The starting design is an antibody Fv modelled against an HPF/RaiA family ribosome-associated protein from Neiella, and it sits mainly on the target's strands. All structures and changes in binding described here come from prediction, not measurement.

Target: MLIVLQSAGAPLTPSLEDYIRRRINFSLARFSNEVRKIKVRVSDTAGAGGSYVKRCLIKVSLKNNADVTIEDVQDKAVLAVDRAAHRAKKTLLRRLTQRRRKNRFQGSRFSHSAA

Starting design: VH: EVQLVESGGGLIQPGGSLRLSCAASGLNFDDSIMSWVRQAPGKGLEWVSVIFSSGITSYADSVKGRFTISRDNSKNTLYLQMNSLRAEDTAVYYCARRESSRFSWGQGTLVTVSS VL: DIQMTQSPSSLSASVGDRVTITCQASQDIDDYLNWYQQKPGKAPKLLIYDATKLETGVPSRFSGSGSGTDFTFTISSLQPEDIATYYCQQFVDIPYTFGQGTRLEIK

In silico complex, binder last:
Amino acid sequence: MLIVLQSAGAPLTPSLEDYIRRRINFSLARFSNEVRKIKVRVSDTAGAGGSYVKRCLIKVSLKNNADVTIEDVQDKAVLAVDRAAHRAKKTLLRRLTQRRRKNRFQGSRFSHSAA
Amino acid sequence: EVQLVESGGGLIQPGGSLRLSCAASGLNFDDSIMSWVRQAPGKGLEWVSVIFSSGITSYADSVKGRFTISRDNSKNTLYLQMNSLRAEDTAVYYCARRESSRFSWGQGTLVTVSS
Amino acid sequence: DIQMTQSPSSLSASVGDRVTITCQASQDIDDYLNWYQQKPGKAPKLLIYDATKLETGVPSRFSGSGSGTDFTFTISSLQPEDIATYYCQQFVDIPYTFGQGTRLEIK
């Protein structure tokens, strides 16, 4: 699974880069057959009151579906990465589960007909 | 389908206050990144403020200290509290929701700041 | 802040003409750019997302190209209903900034 890391402003520390790769693999490796590429961009951005917050932007390029782009903003970089990766997983599950339903049968009726 | 409906616009004197609301439906509001974008008469689009699912906010310099963005996830509603209004705040205010690379827009509500 | 410079500010063309609008970002925005159409009294309508991808239900005469800092929006054969103002928008970073708009009229 190809993972491309980017930063805006200061370069990623080796520690953060390693964390991002591990977190992305933990959350998204189950989709590796459907994923062409994952881009992860981490940046500082201005928050309320002029303080900086951490932003994580994840773009998941899919082989046979539209790309998924997730953005999360937190006080700390590892938390922004965690939340963005989790939301990407949630979105991919929903997207790919919905597709599987369309390719099989209309929703099962067996639980409603158990009389 | 996503629907965004703004309300609370009107005519107000300089120095006054207004609160805009945006009712959202057909989406997962808790996970949504929500923005206010305005357009002065005959002018272009200007981003005003954003609130992330974390609750972190950011503002354009022209409105910092005067405007407050907030959300009530139990009501699927986005708010913009506008204080110390000035003539240059006259605009149509749009509610916008980001999903992946796409922004969904409401129809806008007009705020006129005039003596 | 990332500045988006859009060209031209206004444009007059005949039905059937090829129309080209450009957008230049002050920094590399990769492909995180959208194009919108806005008609008077209406909200912006998404036409092109991620610089090159056509939104569902949008006619194929509309297209987008570019990445990095230089982007182009094209209408291959102008139709009367394409009278509108067109905007580019970057979303690689906040604030999500817009070009100043291009007003398109039929000659």

Binder residues are marked HC (heavy chain) or LC (light chain), unmarked residues are the target's, and numbering is sequential along each chain. HC CDR2 lies over Ala48, Val53 and Val73, while HC CDR3 meets Thr69 and Glu71. LC aspartates face Lys39, Arg55 and Lys59. Each variant is compared with its parent, the best design up to that point.

The first variant is LC p.Tyr32Trp, at a CDR1 tyrosine that rests against Leu57 and Lys59. It is strongly disfavored by the calculation. The complex cannot be placed reliably, so no contacts explain the result, although the larger indole may fit this site poorly.

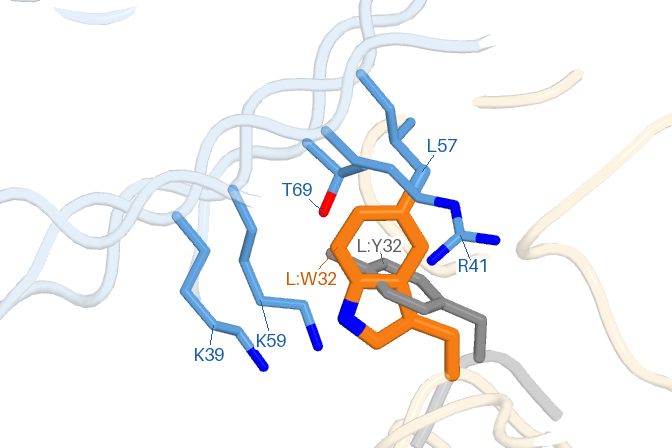
LC p.Tyr32Trp is shown near Lys39, Leu57 and Lys59, with the old side chain gray, the new one orange and target residues blue. Here and below, any dashes link polar atoms that lie close in one sampled model; some don't hold up in repeat predictions, and the text doesn't count them.

HC p.Ser54Asn and HC p.Ser100Asp alter CDR2 and CDR3 serines that hydrogen-bond to the backbones of Val73 and Thr69, respectively. The pair is predicted to improve binding and becomes the parent. Both bonds persist, and HC Asp100 adds a salt bridge to helical Arg95. That charge pair is a plausible source of the gain, but the mutations are not separated here.

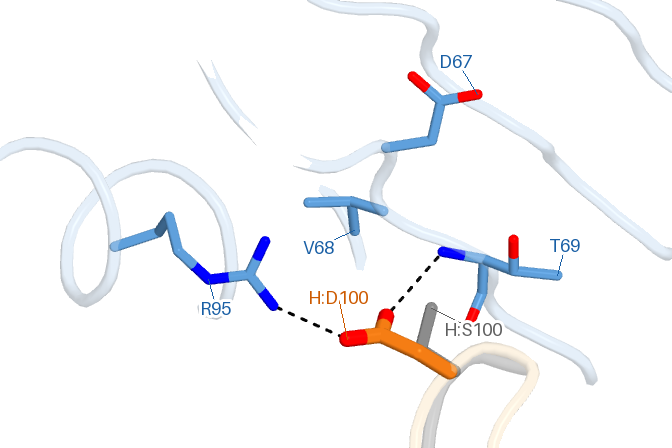
HC p.Ser100Asp is shown with Val68, Thr69 and Arg95.

LC p.Tyr32Trp is next combined with LC p.Asp93Lys, which replaces a CDR3 aspartate paired with Arg55. This variant is a much poorer predicted binder. The tryptophan contacts Leu57, Lys59 and Thr69, while the lysine only grazes Asp44 and Arg55. Reversing the charge beside an arginine is probably costly, though the tryptophan alone could account for the decline.

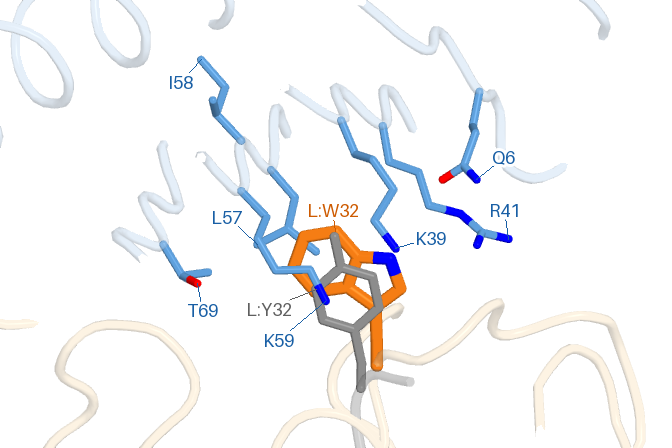
LC p.Tyr32Trp is shown with Lys39, Leu57, Lys59 and Thr69.

HC p.Ser58Val removes a CDR2 hydroxyl bonded to the Ala46 backbone, and HC p.Arg102Lys changes a CDR3 residue with no stable target contact. Together they are computed to be favorable, and both are carried forward. The valine lightly touches Thr45 and Ala46, the lysine remains unengaged, and HC Asp100 gains contact with Val68. These small shifts do not clearly explain the improvement.

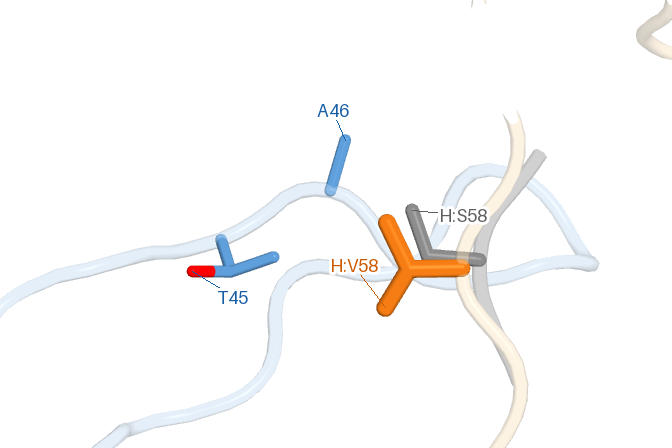
HC p.Ser58Val is shown beside Thr45 and Ala46.

HC p.Phe52Met replaces the CDR2 ring lying on Glu71 and Val73. It comes with LC p.Val92Asp, at a CDR3 residue that leans on Arg41 and bonds to Arg55 through its own backbone. The variant is far inferior by the score. Both new residues retain these contacts, and the aspartate even pairs with Arg41, but neighboring LC Asp93 loses Arg41 and Ser43. The adjacent carboxylates may compete for the arginine, or methionine may cover the surface less well than a ring.

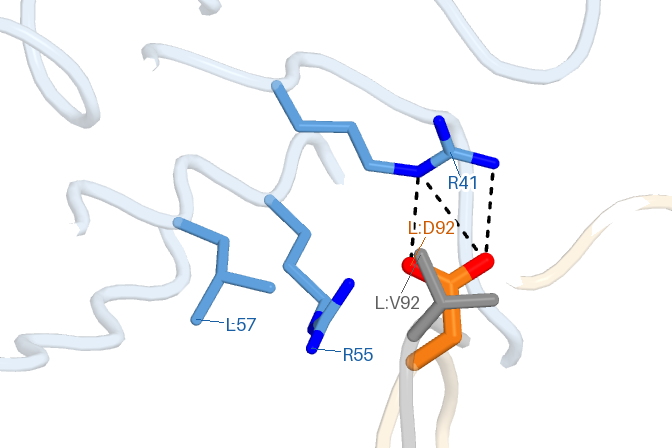
LC p.Val92Asp is shown with Arg41, Arg55 and Leu57.

HC p.Glu99Asp shortens a CDR3 side chain now paired with Arg95, while LC p.Asp30Ser removes a CDR1 carboxylate that engages Gln6 and Lys39. The combination is predicted to impair binding. HC Asp99 has no lasting target contact, and LC Ser30 keeps only a hydrogen bond to Lys39. Lost charge pairing at either site could be responsible.

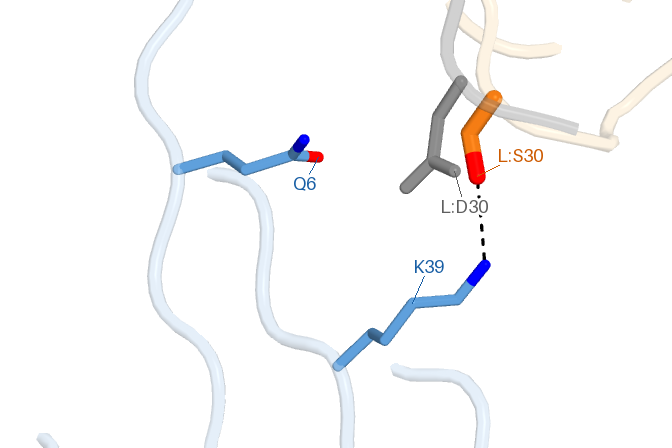
LC p.Asp30Ser is shown with Gln6 and Lys39.

HC p.Arg98Leu replaces a CDR3 arginine that forms a salt bridge with Glu71 and lies close to Arg55. The mutation is favored by the calculation and joins the parent. Leucine makes only marginal contact with Glu71, while HC Phe52, HC Ile56 and HC Ser101 gain packing on Asp72, Gln74 and Thr69, respectively. Relief of repulsion from Arg55, together with this repacking, probably outweighs the lost salt bridge.

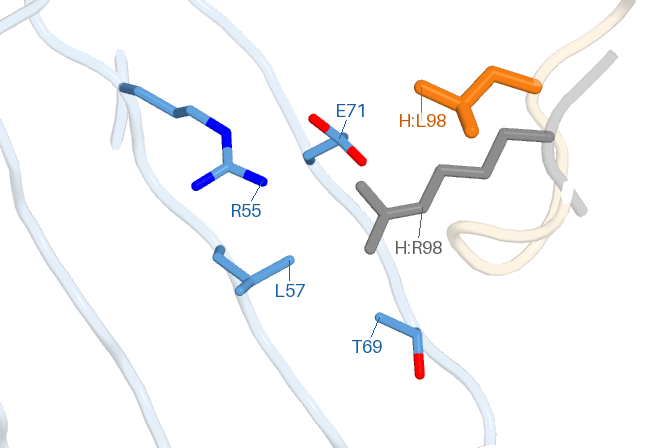
HC p.Arg98Leu is shown with Arg55, Thr69 and Glu71.

HC p.Ser101Lys changes a CDR3 serine that touches Thr69 and hydrogen-bonds to Glu71. It is paired with LC p.Tyr32Trp, whose tyrosine now bonds to Gln6 and lies against Lys39, Leu57 and Lys59. The pair is computed to be highly unfavorable. Both residues keep their packing but lose those hydrogen bonds, and HC Glu99 loses Arg95. Tryptophan lacks the tyrosine hydroxyl, which may contribute, though the lysine's share is unresolved.

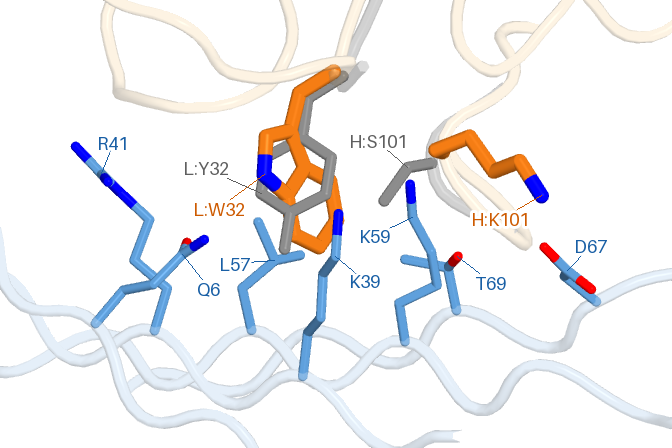
LC p.Tyr32Trp and HC p.Ser101Lys are shown with Gln6, Lys39, Leu57, Lys59 and Thr69.

LC p.Tyr96Asp removes a CDR3 ring that both rests on Glu71 and hydrogen-bonds to it. The result is a poorer predicted binder. Aspartate makes no sustained target contact, and several HC interactions disappear, including the bond from HC Ser101 to Glu71. A short acid seems unable to reach this glutamate and would be a poor partner for it.

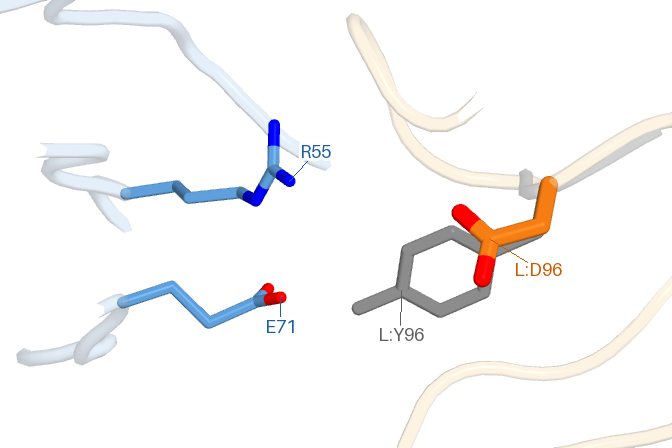
LC p.Tyr96Asp is shown with Arg55 and Glu71.

LC p.Tyr96Ile puts a hydrophobic side chain at the same Glu71 contact. It is inferior to the parent by the score. Isoleucine also fails to engage the target, and HC Phe52 loses Asp72. Since charged and neutral replacements both fall short, the position appears to need tyrosine's reach and hydroxyl.

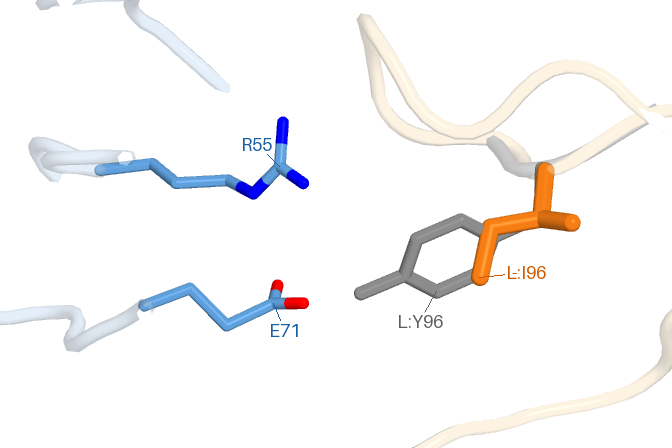
LC p.Tyr96Ile is shown with Arg55 and Glu71.

HC p.Asp100His replaces the aspartate that links the Thr69 backbone and Arg95. The calculation disfavors it. Histidine preserves the backbone bond, but neither it nor HC Glu99 pairs with Arg95, and hydrogen bonds to Glu71 and Gln6 are lost elsewhere. This single mutation supports the inference that negative charge is useful here.

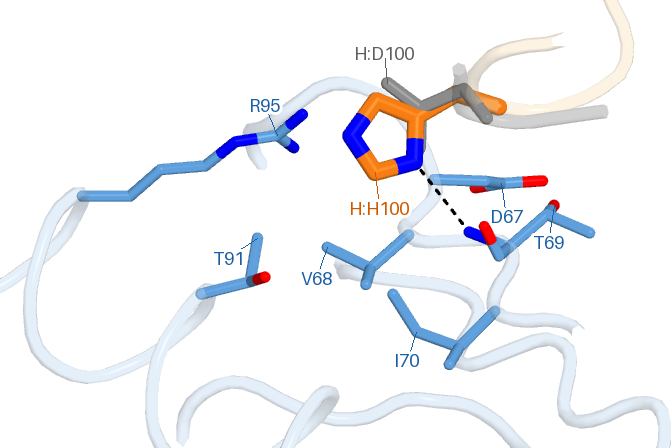
HC p.Asp100His is shown with Thr69, Thr91 and Arg95.

HC p.Asp100Phe alters the same link to Thr69 and Arg95, alongside LC p.Val92Asp, whose valine lies on Arg41 and makes backbone bonds to Arg41 and Arg55. The pair is predicted to impair binding severely. No dependable binding mode emerges, so the cause is uncertain. Phenylalanine cannot form a salt bridge with Arg95, and the aspartate has already appeared in another strongly disfavored variant.

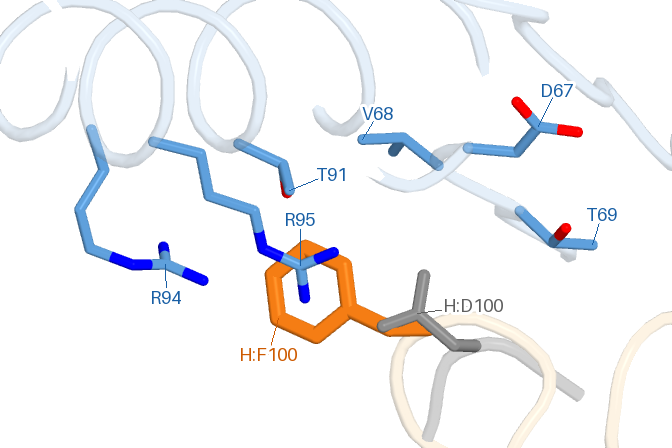
HC p.Asp100Phe is shown near Thr69, Arg94 and Arg95, with the variant superimposed on the parent's pose.

HC p.Ser101Lys, at the serine contacting Thr69 and Glu71, is combined with LC p.Asp31Asn, which neutralizes a CDR1 aspartate bridging Lys39 and Lys59. This variant is computed to be unfavorable. The lysine bonds to the Asp67 backbone instead of Glu71, the asparagine retains only a hydrogen bond to Lys59, and HC Glu99 again loses Arg95. The new bonds, including a salt bridge from HC Asp31 to Arg87, apparently do not offset these losses.

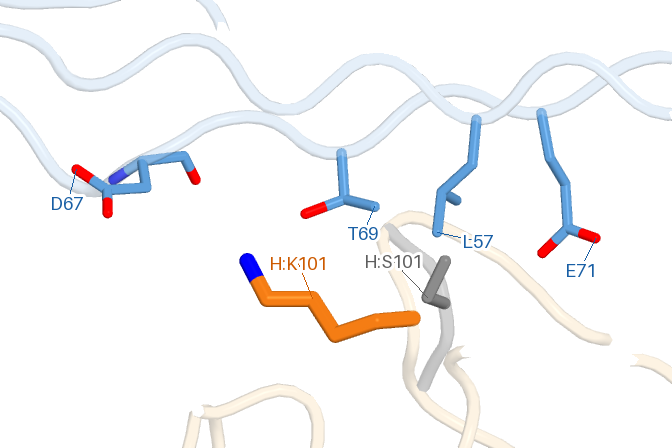
HC p.Ser101Lys is shown with Asp67, Thr69 and Glu71.

HC p.Phe52Leu and HC p.Tyr59Arg remove CDR2 rings, the former spanning Glu71, Asp72 and Val73 and the latter resting on Ala48. The calculation strongly disfavors the pair. Leucine reaches only Val73, arginine scarcely meets Ala48, and HC Glu99 loses Arg95. Reduced packing is a likely cause, though it cannot be assigned to either mutation.

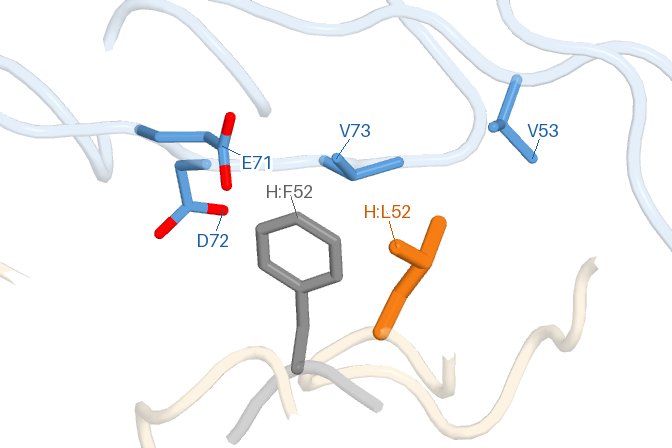
HC p.Phe52Leu is shown with Val53, Glu71, Asp72 and Val73.

HC p.Ile33Leu, at a CDR1 residue touching Glu71, accompanies HC p.Phe52Ile at the ring covering Glu71 through Val73. The variant is a far poorer predicted binder. Leucine keeps the Glu71 contact, but isoleucine reaches only Val73, which HC Ile56 no longer touches. The results with methionine, leucine and isoleucine suggest a preference for a flat aromatic face at HC position 52, although each came with another mutation.

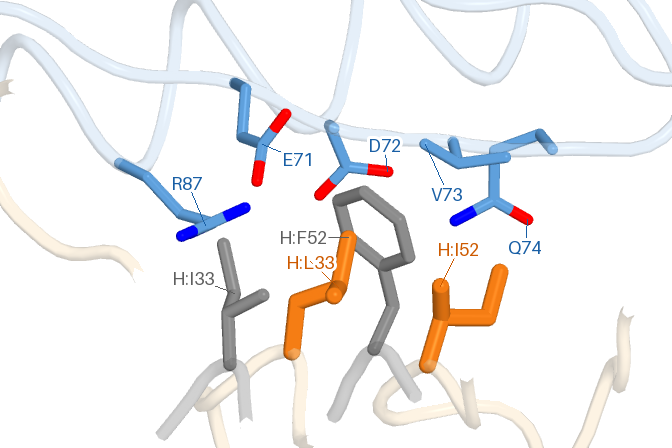
HC p.Phe52Ile and HC p.Ile33Leu are shown with Glu71, Asp72 and Val73.

LC p.Asp31Glu lengthens the acid that pairs with Lys39 and Lys59. It is predicted to impair binding. Glutamate keeps the Lys39 salt bridge but merely lies against Lys59, and it approaches Asp67. The extra methylene probably moves the charge away from a partner and toward a like charge.

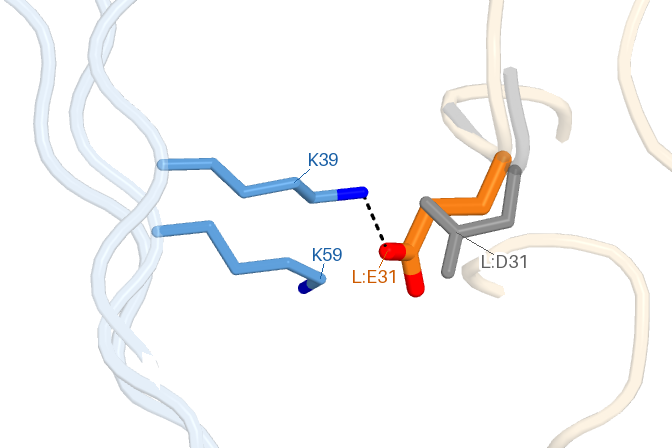
LC p.Asp31Glu is shown with Lys39 and Lys59.

The best design carries HC p.Ser54Asn, p.Ser58Val, p.Arg98Leu, p.Ser100Asp and p.Arg102Lys, with the LC unchanged. It is a much better predicted binder than the starting design, and its interface is modelled with confidence.

Final design: VH: EVQLVESGGGLIQPGGSLRLSCAASGLNFDDSIMSWVRQAPGKGLEWVSVIFSNGITVYADSVKGRFTISRDNSKNTLYLQMNSLRAEDTAVYYCARLEDSKFSWGQGTLVTVSS VL: DIQMTQSPSSLSASVGDRVTITCQASQDIDDYLNWYQQKPGKAPKLLIYDATKLETGVPSRFSGSGSGTDFTFTISSLQPEDIATYYCQQFVDIPYTFGQGTRLEIK

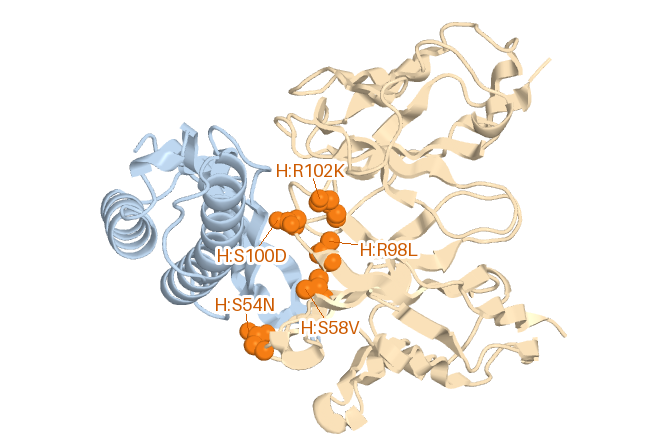
The final complex is shown with the target pale blue, the binder pale orange and side chains that differ from the start as orange spheres.

Against this target, the predictions favor well-placed acids opposite its basic residues: LC Asp30 and LC Asp31 at Lys39, LC Asp31 and LC Asp50 at Lys59, LC Asp93 near Arg41 and Arg55, and HC Glu99 and HC Asp100 at Arg95. They favor tyrosine at LC 32, over Leu57 and Lys59, and at LC 96, facing Glu71. Neutral leucine suits HC 98 better than arginine. With less direct evidence, they support phenylalanine at HC 52 across Glu71 through Val73, a small hydroxyl at HC 101, and valine at LC 92. The changes to avoid are tryptophan at LC 32, a longer acid at LC 31, and loss of the tyrosine at LC 96 or the charge at HC 100. Positive charge near Arg55 and another acid beside LC Asp93 also appear unfavorable in the models.